# An antibody Fv against a Thermosynechococcus UPF0033 domain-containing protein

Target sequence: METLDLRGTPCPLNFVRTKLRLQQLPPQQPLEVWLDAGEPIEQVPDSLRMAGYEVLRIEPRQDYFALQVQRPA

Starting Fv: VH: QVQLQQPGAELVKPGASVKLSCKASGYTFTDHYMHWVKQRPGRGLEWIGRIYPGIDSIAYNEKFKSKATLQVDKPSSTAYMQLSSLTSEDSAVYYCARLNLNYPFILDYWGQGTTLTVSS VL: QAVVTQESALTTSPGETVTLTCRSSTGAAALGHTMNWVQEKPDHLFTGLIGGTSLRLPGVPARFSGSLIGDKAALTITGGQTEDEAIYFCALRISTSRVFGGGTKLTVL

Co-folded model of the target and the binder:
């Protein structure tokens, strides 16, 4: 699973970079994105859902979150 | 089994401060945001704020920013909310509630609430 | 500031289907992922039911379903039971914050 580290990256740049990476992947190929607590994890999943991406899972990693997301079929 | 344990009642005088507790069990305390909600009869529910215990990330409803202070104690898995300069408008039931990120962002488990009465 | 509106009270009978609705003054309910449903039973017993418009929490009975109807979020109880008598709140999620509706008191007679 490809990983994109966006810790330290503010909104909305973290969302834009996630979208750009997802556009380079096949449909239904998961991307794992690392996001800070606070607004990044609270906003980026919503922005991705509104843009038509599939949010598969969010996992806490002590001081950050791992978001698994993919393009729809 | 997830439980959020709160004291049932607090009686305090106007002008005082109170610190409400919420002891979590049955899950990893540092993995979930904790939210606080105020309920007054006939006035519904008001969101006060939330804290992420992993790194003490805090956000407040602007209405409560000068009223409430959120804290956690990680070793005891306990969240706290301090309310200052109490008035009769602060008489309410106060809940802690755990955030579930994966359904998405719902408050899945709630404490039974602490009934705060501000009376002289 | 957003206002979330719900029916104040509804009455149903065991075995009947009832639908509770929730509308936001900004139209945000129609986005489909920002509205959640919680249940309050006596005394002050809150539990989450539905997140993201339609996603049932584990352990929530299958008779509860969430949907969108036009600009409203809807909670449908198919084949309601006496134990479903409760107050139901919807909540609009805005980033980190929540705006709650006034709650719908469901009576099951």
């Amino acid at each position: 699973m490809e990983t994109l580290d966006l810790r330290g990256t503010p909104c909305p740049l973290n969302f834009v970079r996630t979208k750009l990476r997802l556009q380079q992947l096949p449909p239904q190929q998961p991307l794992e994105v690392w996001l800070d607590a606070g607004e990044p994890i609270e906003q980026v999943p919503d922005s991705l859902r509104m843009a038509g991406y599939e949010v598969l899972r969010i996992e806490p990693r002590q001081d950050y979150f791992a978001l698994q997301v993919q393009r729809p079929a | 089994q997830v439980q959020l344990q709160q004291p049932g009642a607090e009686l305090v005088k106007p002008g005082a401060s109170v610190k409400l507790s919420c002891k979590a069990s049955g899950y990893t305390f540092t993995d979930h945001y904790m939210h606080w909600v105020k309920q007054r009869p006939g006035r519904g529910l008001e969101w006060i704020g939330r804290i992420y215990p992993g790194i003490d990330s805090i956000a407040y409803n602007e209405k409560f920013k000068s009223k409430a202070t959120l804290q956690v104690d990680k070793p005891s898995s306990t969240a706290y909310m301090q309310l200052s300069s109490l008035t009769s408008e602060d008489s309410a039931v106060y809940y802690c509630a755990r955030l579930n990120l994966n359904y998405p962002f719902i408050l899945d488990y709630w404490g039974q609430g602490t009934t705060l009465t501000v009376s002289s | 500031q957003a206002v979330v509106t719900q029916e104040s009270a509804l009455t149903t009978s065991p075995g009947e289907t009832v639908t509770l609705t929730c509308r936001s003054s900004t139209g945000a309910a129609a986005l489909g992922h920002t509205m959640n449903w919680v249940q309050e039973k006596p005394d002050h017993l809150f539990t989450g039911l539905i997140g993201g418009t339609s996603l049932r929490l584990p352990g929530v009975p299958a008779r509860f379903s969430g949907s969108l109807i036009g600009d409203k979020a809807a909670l449908t109880i198919t084949g309601g039971q006496t134990e479903d008598e409760a107050i139901y709140f919807c909540a609009l999620r805005i980033s980190t914050s929540r705006v709650f509706g006034g709650g719908t008191k469901l009576t099951v007679l």

The site on this UPF0033 protein combines helical residues (I41, E42, Q43, D46, R49, M50), strand residues (R57, I58, P60, F65) and loop residues (A37, G38, R61, Q62, D63). Binder residues carry H: or L: for the heavy or light chain, and target residues have no prefix. Numbering runs sequentially along each chain, without an antibody scheme.

All structures and outcomes here are computed rather than measured, so real binding may differ. Each candidate is built from and compared with the reference, the best design up to that point.

## H:F105E

H:F105, in CDR-H3, rests against P45. Where it becomes glutamate, predicted affinity falls sharply. The model cannot place the Fv reliably. Losing a hydrophobic ring and adding negative charge near E42 and D46 could both be costly.

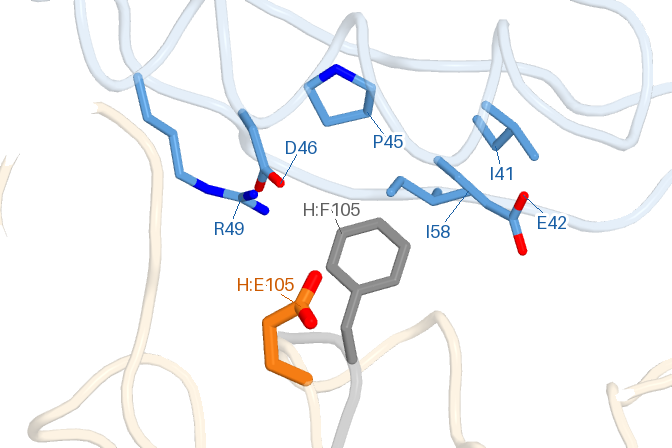
H:F105E is overlaid on the reference pose near E42, P45 and D46, with the old side chain gray, the new one orange and target residues blue. Only one of the repeated predictions is pictured each time, with dashes for its possible hydrogen bonds; the text counts only contacts that most of the models share.

## H:Y52W/H:I55V/H:L101D/H:F105A

In CDR-H2, H:Y52 contacts A37 and F65 and hydrogen-bonds to the Q62 backbone, while H:I55 meets A37 and D63. In CDR-H3, H:L101 lies against I58 and F65, and H:F105 against P45. Together these mutations are expected to worsen binding greatly. No dependable pose emerges. Aspartate facing hydrophobic I58 and F65 is one suspect, the missing H:F105 ring another.

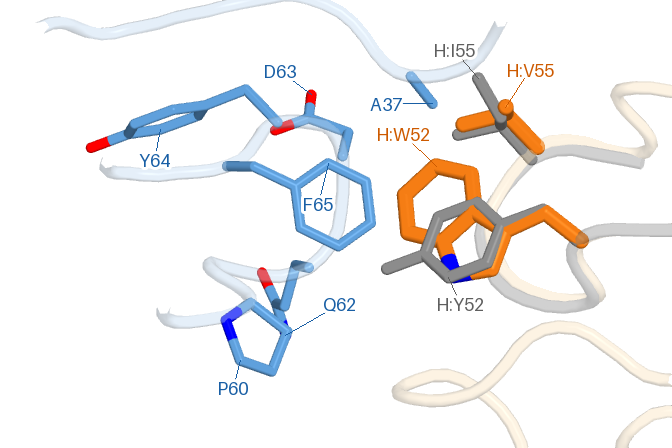
H:Y52W/H:I55V is overlaid on the reference pose near A37, Q62, D63 and F65.

## H:Y33L/H:Y52F/H:I55V

H:Y33, in CDR-H1, hydrogen-bonds to the G38 backbone and contacts I41, E42 and F65. H:Y52 and H:I55 cover the area around A37, Q62 and D63. With these mutations introduced, modelled affinity drops steeply. The binding mode becomes uncertain. Both tyrosine hydroxyls are gone, which may cost hydrogen bonds, though no mutation is tested separately.

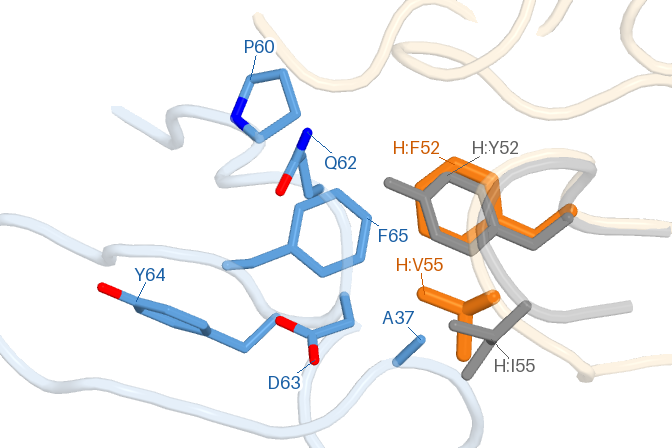
H:Y52F/H:I55V is overlaid on the reference pose beside A37, Q62 and F65.

## H:D31N

H:D31, in CDR-H1, touches P60. Where asparagine replaces it, predicted affinity is preserved, and the reference stands. The amide keeps the P60 contact, and elsewhere L:H33 meets R49. The negative charge appears unnecessary.

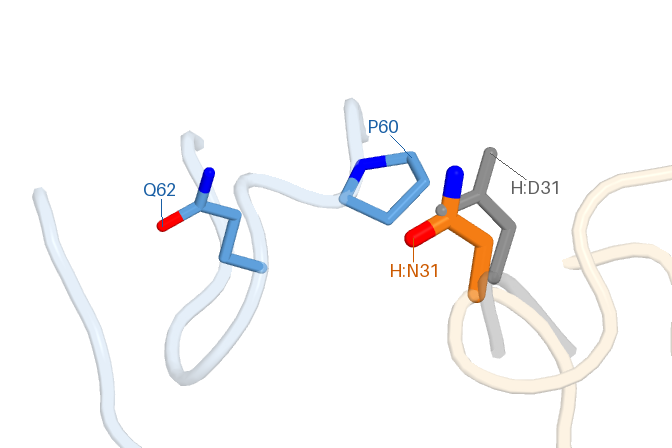
H:D31N is shown beside P60 and Q62.

## H:R50N

H:R50, in CDR-H2, forms a salt bridge with E42. Consider asparagine here, which is predicted to leave binding about level and is not carried forward. The shorter side chain only grazes E42, H:Y33 loses its packing against E42, and H:F105 gains I58. The salt bridge seems dispensable in this background, perhaps because exposed charges are nearly as well satisfied by water.

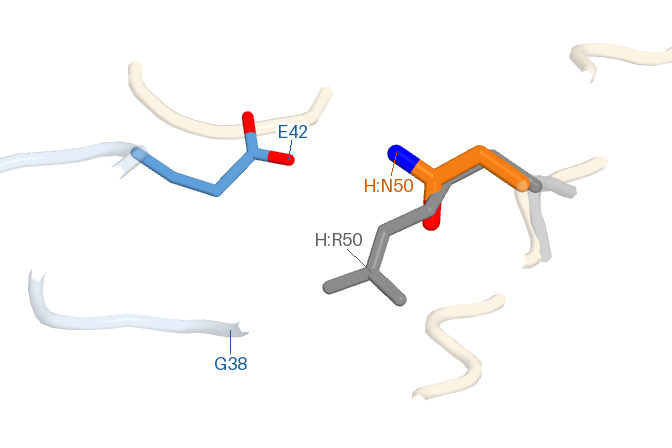
H:R50N is shown with G38 and E42.

## L:H33F

L:H33, in CDR-L1, has no persistent target contact. With phenylalanine introduced, computed affinity rises, and this candidate becomes the reference. The ring lies against D46, R49 and M50, and H:F105 also reaches I58. Methionine and the aliphatic stem of arginine probably offer a surface that suits a nonpolar ring.

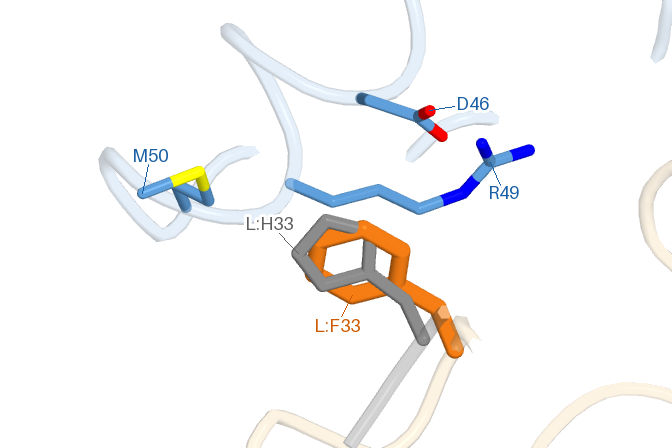
L:H33F is shown with D46, R49 and M50.

## H:N102K/H:P104F/L:F33T

In CDR-H3, H:N102 contacts I58 and hydrogen-bonds to its backbone, and H:P104 touches R49. L:F33 covers D46, R49 and M50. Where all three change, predicted affinity falls a long way. The model finds no convincing placement. Threonine gives up the useful light-chain ring, and the larger CDR-H3 side chains may add crowding.

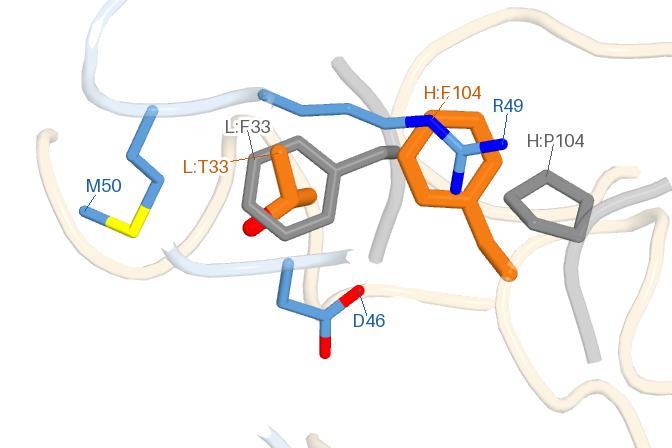
H:P104F/L:F33T is shown near D46, R49 and M50.

## H:N102Y

H:N102 sits against I58, hydrogen-bonded to the strand's backbone. Consider tyrosine alone, which is expected to weaken binding severely. The pose is no longer well defined. A bulky ring probably cannot fit where the loop approaches the strand so closely.

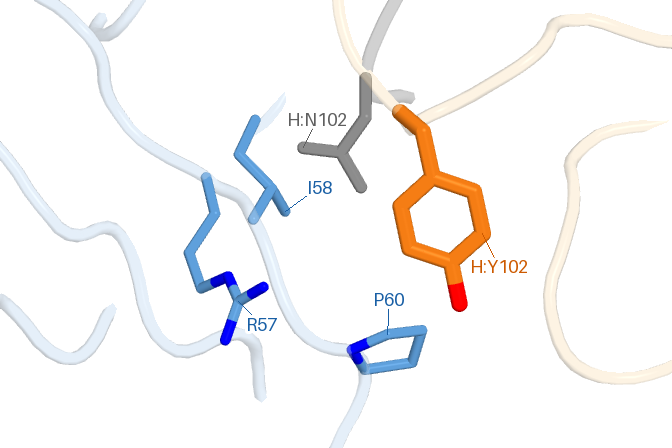
H:N102Y is shown beside R57, I58 and P60.

## H:Y33G/H:R50K/L:T96A

H:Y33, H:R50 and the CDR-L3 residue L:T96 all contact E42, and H:Y33 also reaches G38, I41 and F65. With these mutations introduced, modelled affinity plunges. No reliable complex is predicted. Since H:R50 tolerates asparagine, deleting the tyrosine side chain is the likelier cause, although the effects are inseparable here.

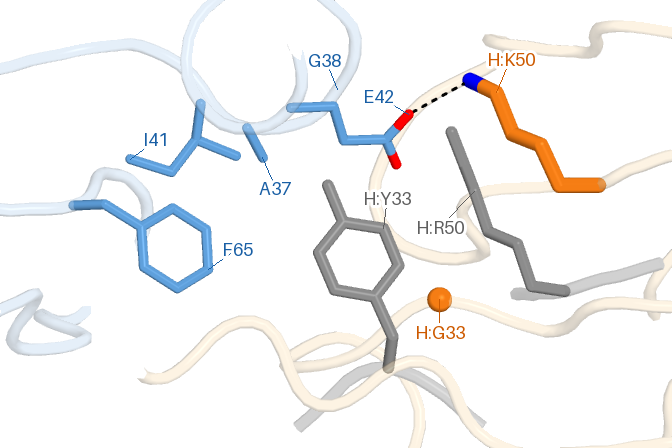
H:Y33G/H:R50K is shown with G38, I41, E42 and F65.

## H:G54N/H:L101F/H:P104T

H:G54, in CDR-H2, makes no regular contact, H:L101 meets I58 and F65, and H:P104 touches R49. Where these mutations are made, predicted affinity climbs, and all three enter the reference.

H:F101 adds I41 to the leucine's contacts. H:N54 hydrogen-bonds to the Q62 backbone as H:Y52 lets go of it, and H:T104 only brushes R49. H:Y33 loses I41 and F65 but gains a hydrogen bond to E42, which H:F105 now also touches. Fuller coverage of the hydrophobic patch by H:F101 is a plausible reason, but the credit belongs to the set.

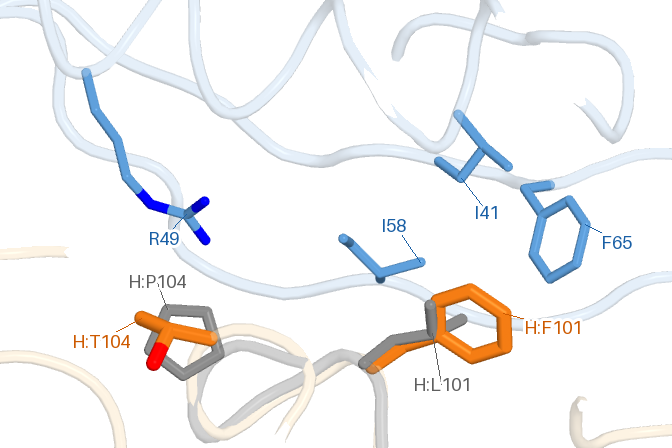
H:L101F/H:P104T is shown with I41, R49, I58 and F65.

## L:T96V

L:T96 leans on E42. Consider the similarly shaped valine, which is predicted to leave binding much as it is, so the reference stays. The E42 contact persists, suggesting that the hydroxyl contributes little.

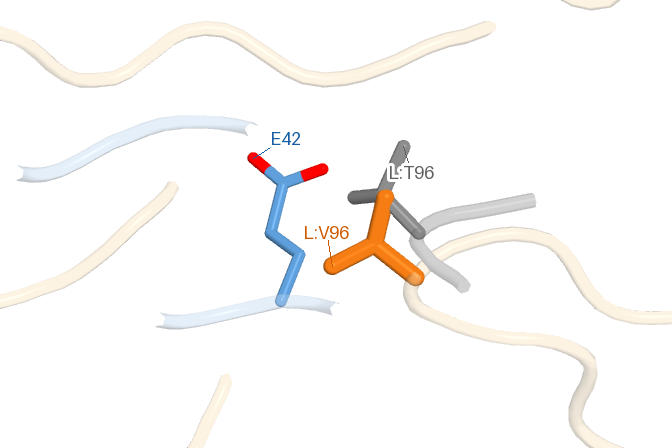
L:T96V is shown next to E42.

## H:D31R/H:H32F/H:I58T/L:T96V

H:D31 touches P60 and L:T96 touches E42, while H:H32 in CDR-H1 and H:I58 in CDR-H2 lack stable contacts. With these mutations introduced, computed affinity rises, and the whole set is carried forward.

H:R31 extends along P60, R61 and Q62, and both H:F32 and H:F101 meet P60. H:T58 stays clear of the target, L:V96 keeps E42, and H:N54 loses its Q62 hydrogen bond. Because L:T96V alone is neutral, wider coverage around P60 is the likeliest explanation.

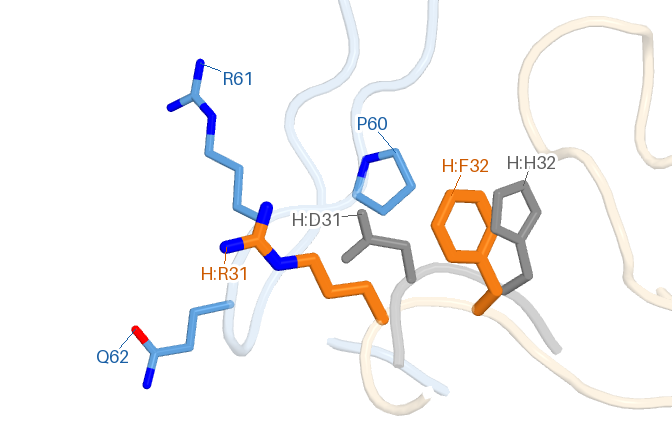
H:D31R/H:H32F is shown with P60, R61 and Q62.

## H:R50K/H:F105L/L:F33Y

H:R50 pairs with E42, H:F105 contacts E42 and I58, and L:F33 covers D46, R49 and M50. Where these conservative mutations are made, predicted affinity drops sharply.

H:K50 keeps the salt bridge and L:Y33 keeps the ring's contacts, but H:L105 no longer engages the target. H:F101 loses P60 and H:N102 loses its packing against I58, although H:Y33 regains F65. This points tentatively to H:F105, whose ring may both touch the target and support CDR-H3.

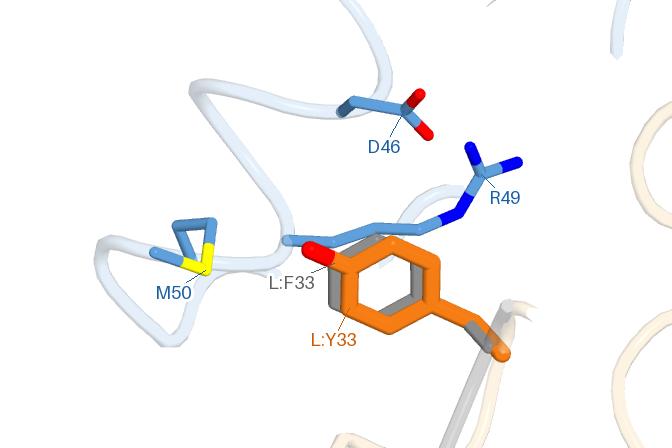
L:F33Y is shown against D46, R49 and M50.

## H:R31G/H:Y33L/H:F105D

H:R31 spans P60 to Q62, H:Y33 hydrogen-bonds to E42 and the G38 backbone, and H:F105 meets E42 and I58. Consider this combination, which is expected to worsen binding greatly. The model settles on no clear pose. Lost packing, lost hydrogen bonds and a new carboxylate near E42 could each contribute.

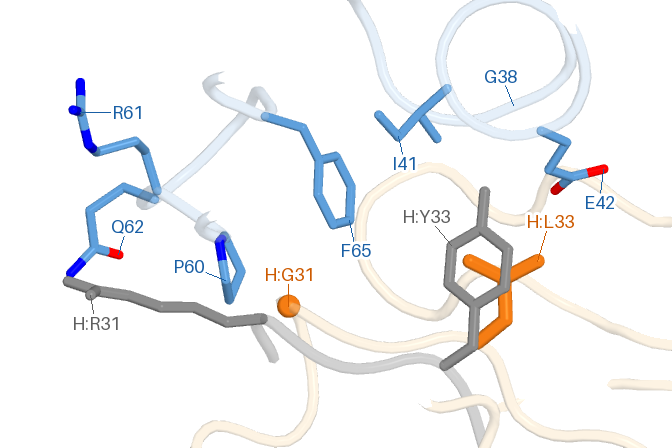
H:R31G/H:Y33L is shown near G38, E42, P60 and Q62.

## H:F32M

H:F32 rests on P60. With methionine introduced, modelled affinity holds steady, and the reference keeps phenylalanine. H:M32 makes the same contact, so nonpolar bulk appears sufficient without an aromatic ring.

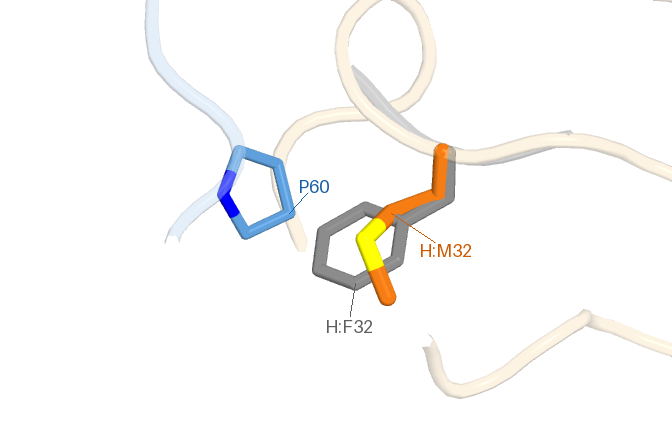
H:F32M is shown beside P60.

## H:Y33H/H:T104F/L:R93N

H:Y33 hydrogen-bonds to G38 and E42, and H:T104 skims R49. L:R93, in CDR-L3, forms a salt bridge with D46 while lying near the like-charged R49. Where all three are replaced, predicted affinity falls steeply. The Fv's placement is unresolved. Histidine may be too short for the tyrosine's hydrogen bonds, asparagine cannot form the salt bridge, and phenylalanine may crowd R49.

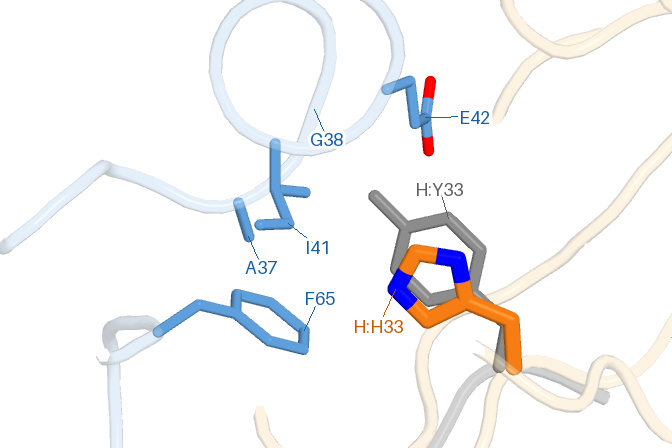
H:Y33H is shown with G38, I41, E42 and F65.

## H:R31G/H:N102S/L:S97A

H:R31 runs along P60, R61 and Q62. H:N102 contacts R57 and I58 and hydrogen-bonds to the I58 backbone, while L:S97 in CDR-L3 has no lasting contact. Consider this set, which is predicted to worsen binding.

H:G31 makes only faint contact with P60 and F65, H:S102 keeps the hydrogen bond without the packing, and L:A97 stays off the target. H:F101 loses P60, H:F105 trades I58 for P45, and H:N54 regains its Q62 bond. Thinner packing along the strand probably outweighs that recovered bond.

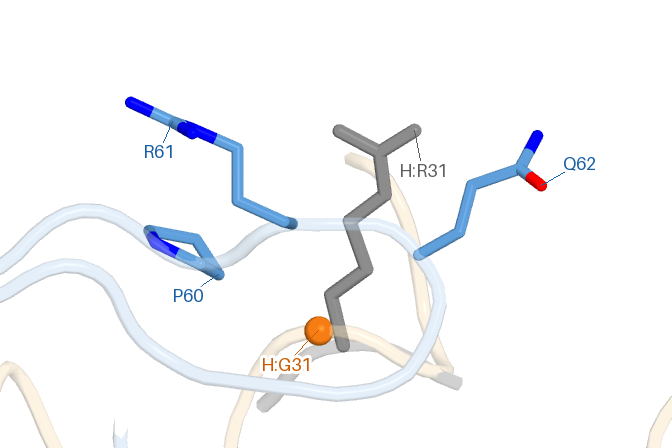
H:R31G is shown beside P60, R61 and Q62.

## L:R93V

L:R93 pairs with D46, close to R49. With valine introduced, computed affinity drops a great deal. L:V93 does not engage the target, and other contacts go too: L:F33 with D46, H:F101 with P60, and H:F105 with I58. The salt bridge seems to help seat the whole Fv, outweighing any repulsion from R49.

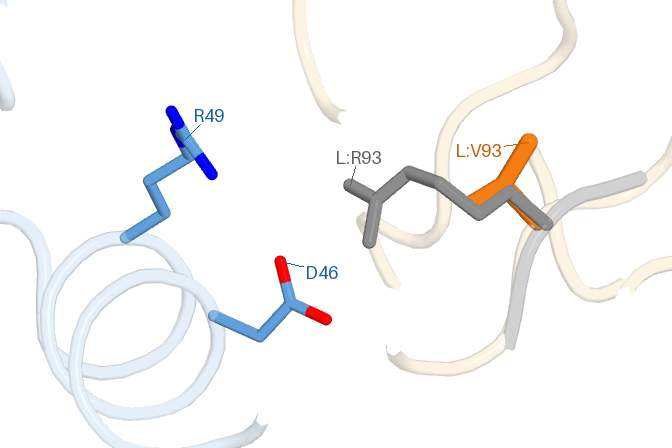
L:R93V is shown with D46 and R49.

## The resulting design

The best design carries H:D31R/H:H32F/H:G54N/H:I58T/H:L101F/H:P104T/L:H33F/L:T96V. It is predicted to bind far better than the starting Fv, with a confidently modelled interface.

Final Fv: VH: QVQLQQPGAELVKPGASVKLSCKASGYTFTRFYMHWVKQRPGRGLEWIGRIYPNIDSTAYNEKFKSKATLQVDKPSSTAYMQLSSLTSEDSAVYYCARLNFNYTFILDYWGQGTTLTVSS VL: QAVVTQESALTTSPGETVTLTCRSSTGAAALGFTMNWVQEKPDHLFTGLIGGTSLRLPGVPARFSGSLIGDKAALTITGGQTEDEAIYFCALRISVSRVFGGGTKLTVL

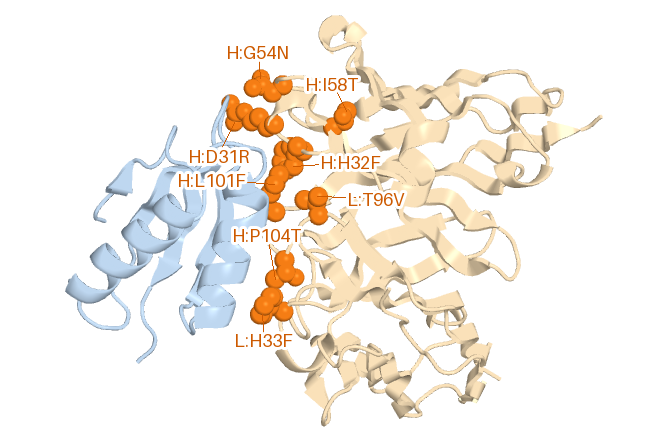
The final complex is shown with the target pale blue, the binder pale orange and side chains that differ from the start as orange spheres.

## What the target wants

The predictions favor hydrophobic coverage of I41, I58, P60 and F65, supplied largely by H:F101 and H:F105. On the helix, they favor phenylalanine at L:33 against R49 and M50, and arginine at L:93 paired with D46. At H:102 they favor a compact polar residue that hydrogen-bonds to the I58 backbone, preferably asparagine, which also packs against the strand. Single mutations support the choices at H:102, H:105, L:33 and L:93.

Evidence from combined mutations, which is less certain, favors tyrosine at H:33 for G38 and E42, a long side chain at H:31 along P60 to Q62, and keeping H:Y52 against A37 and F65. There is more latitude at H:32 (phenylalanine or methionine), at L:96 (threonine or valine) and, at least in the starting background, at H:50.

The predictions argue against acidic or smaller residues at H:105, bulk at H:102 and loss of the D46 salt bridge. Replacing H:Y33, or putting aspartate at H:101 or phenylalanine at H:104, also looks risky, though these appear only alongside other mutations.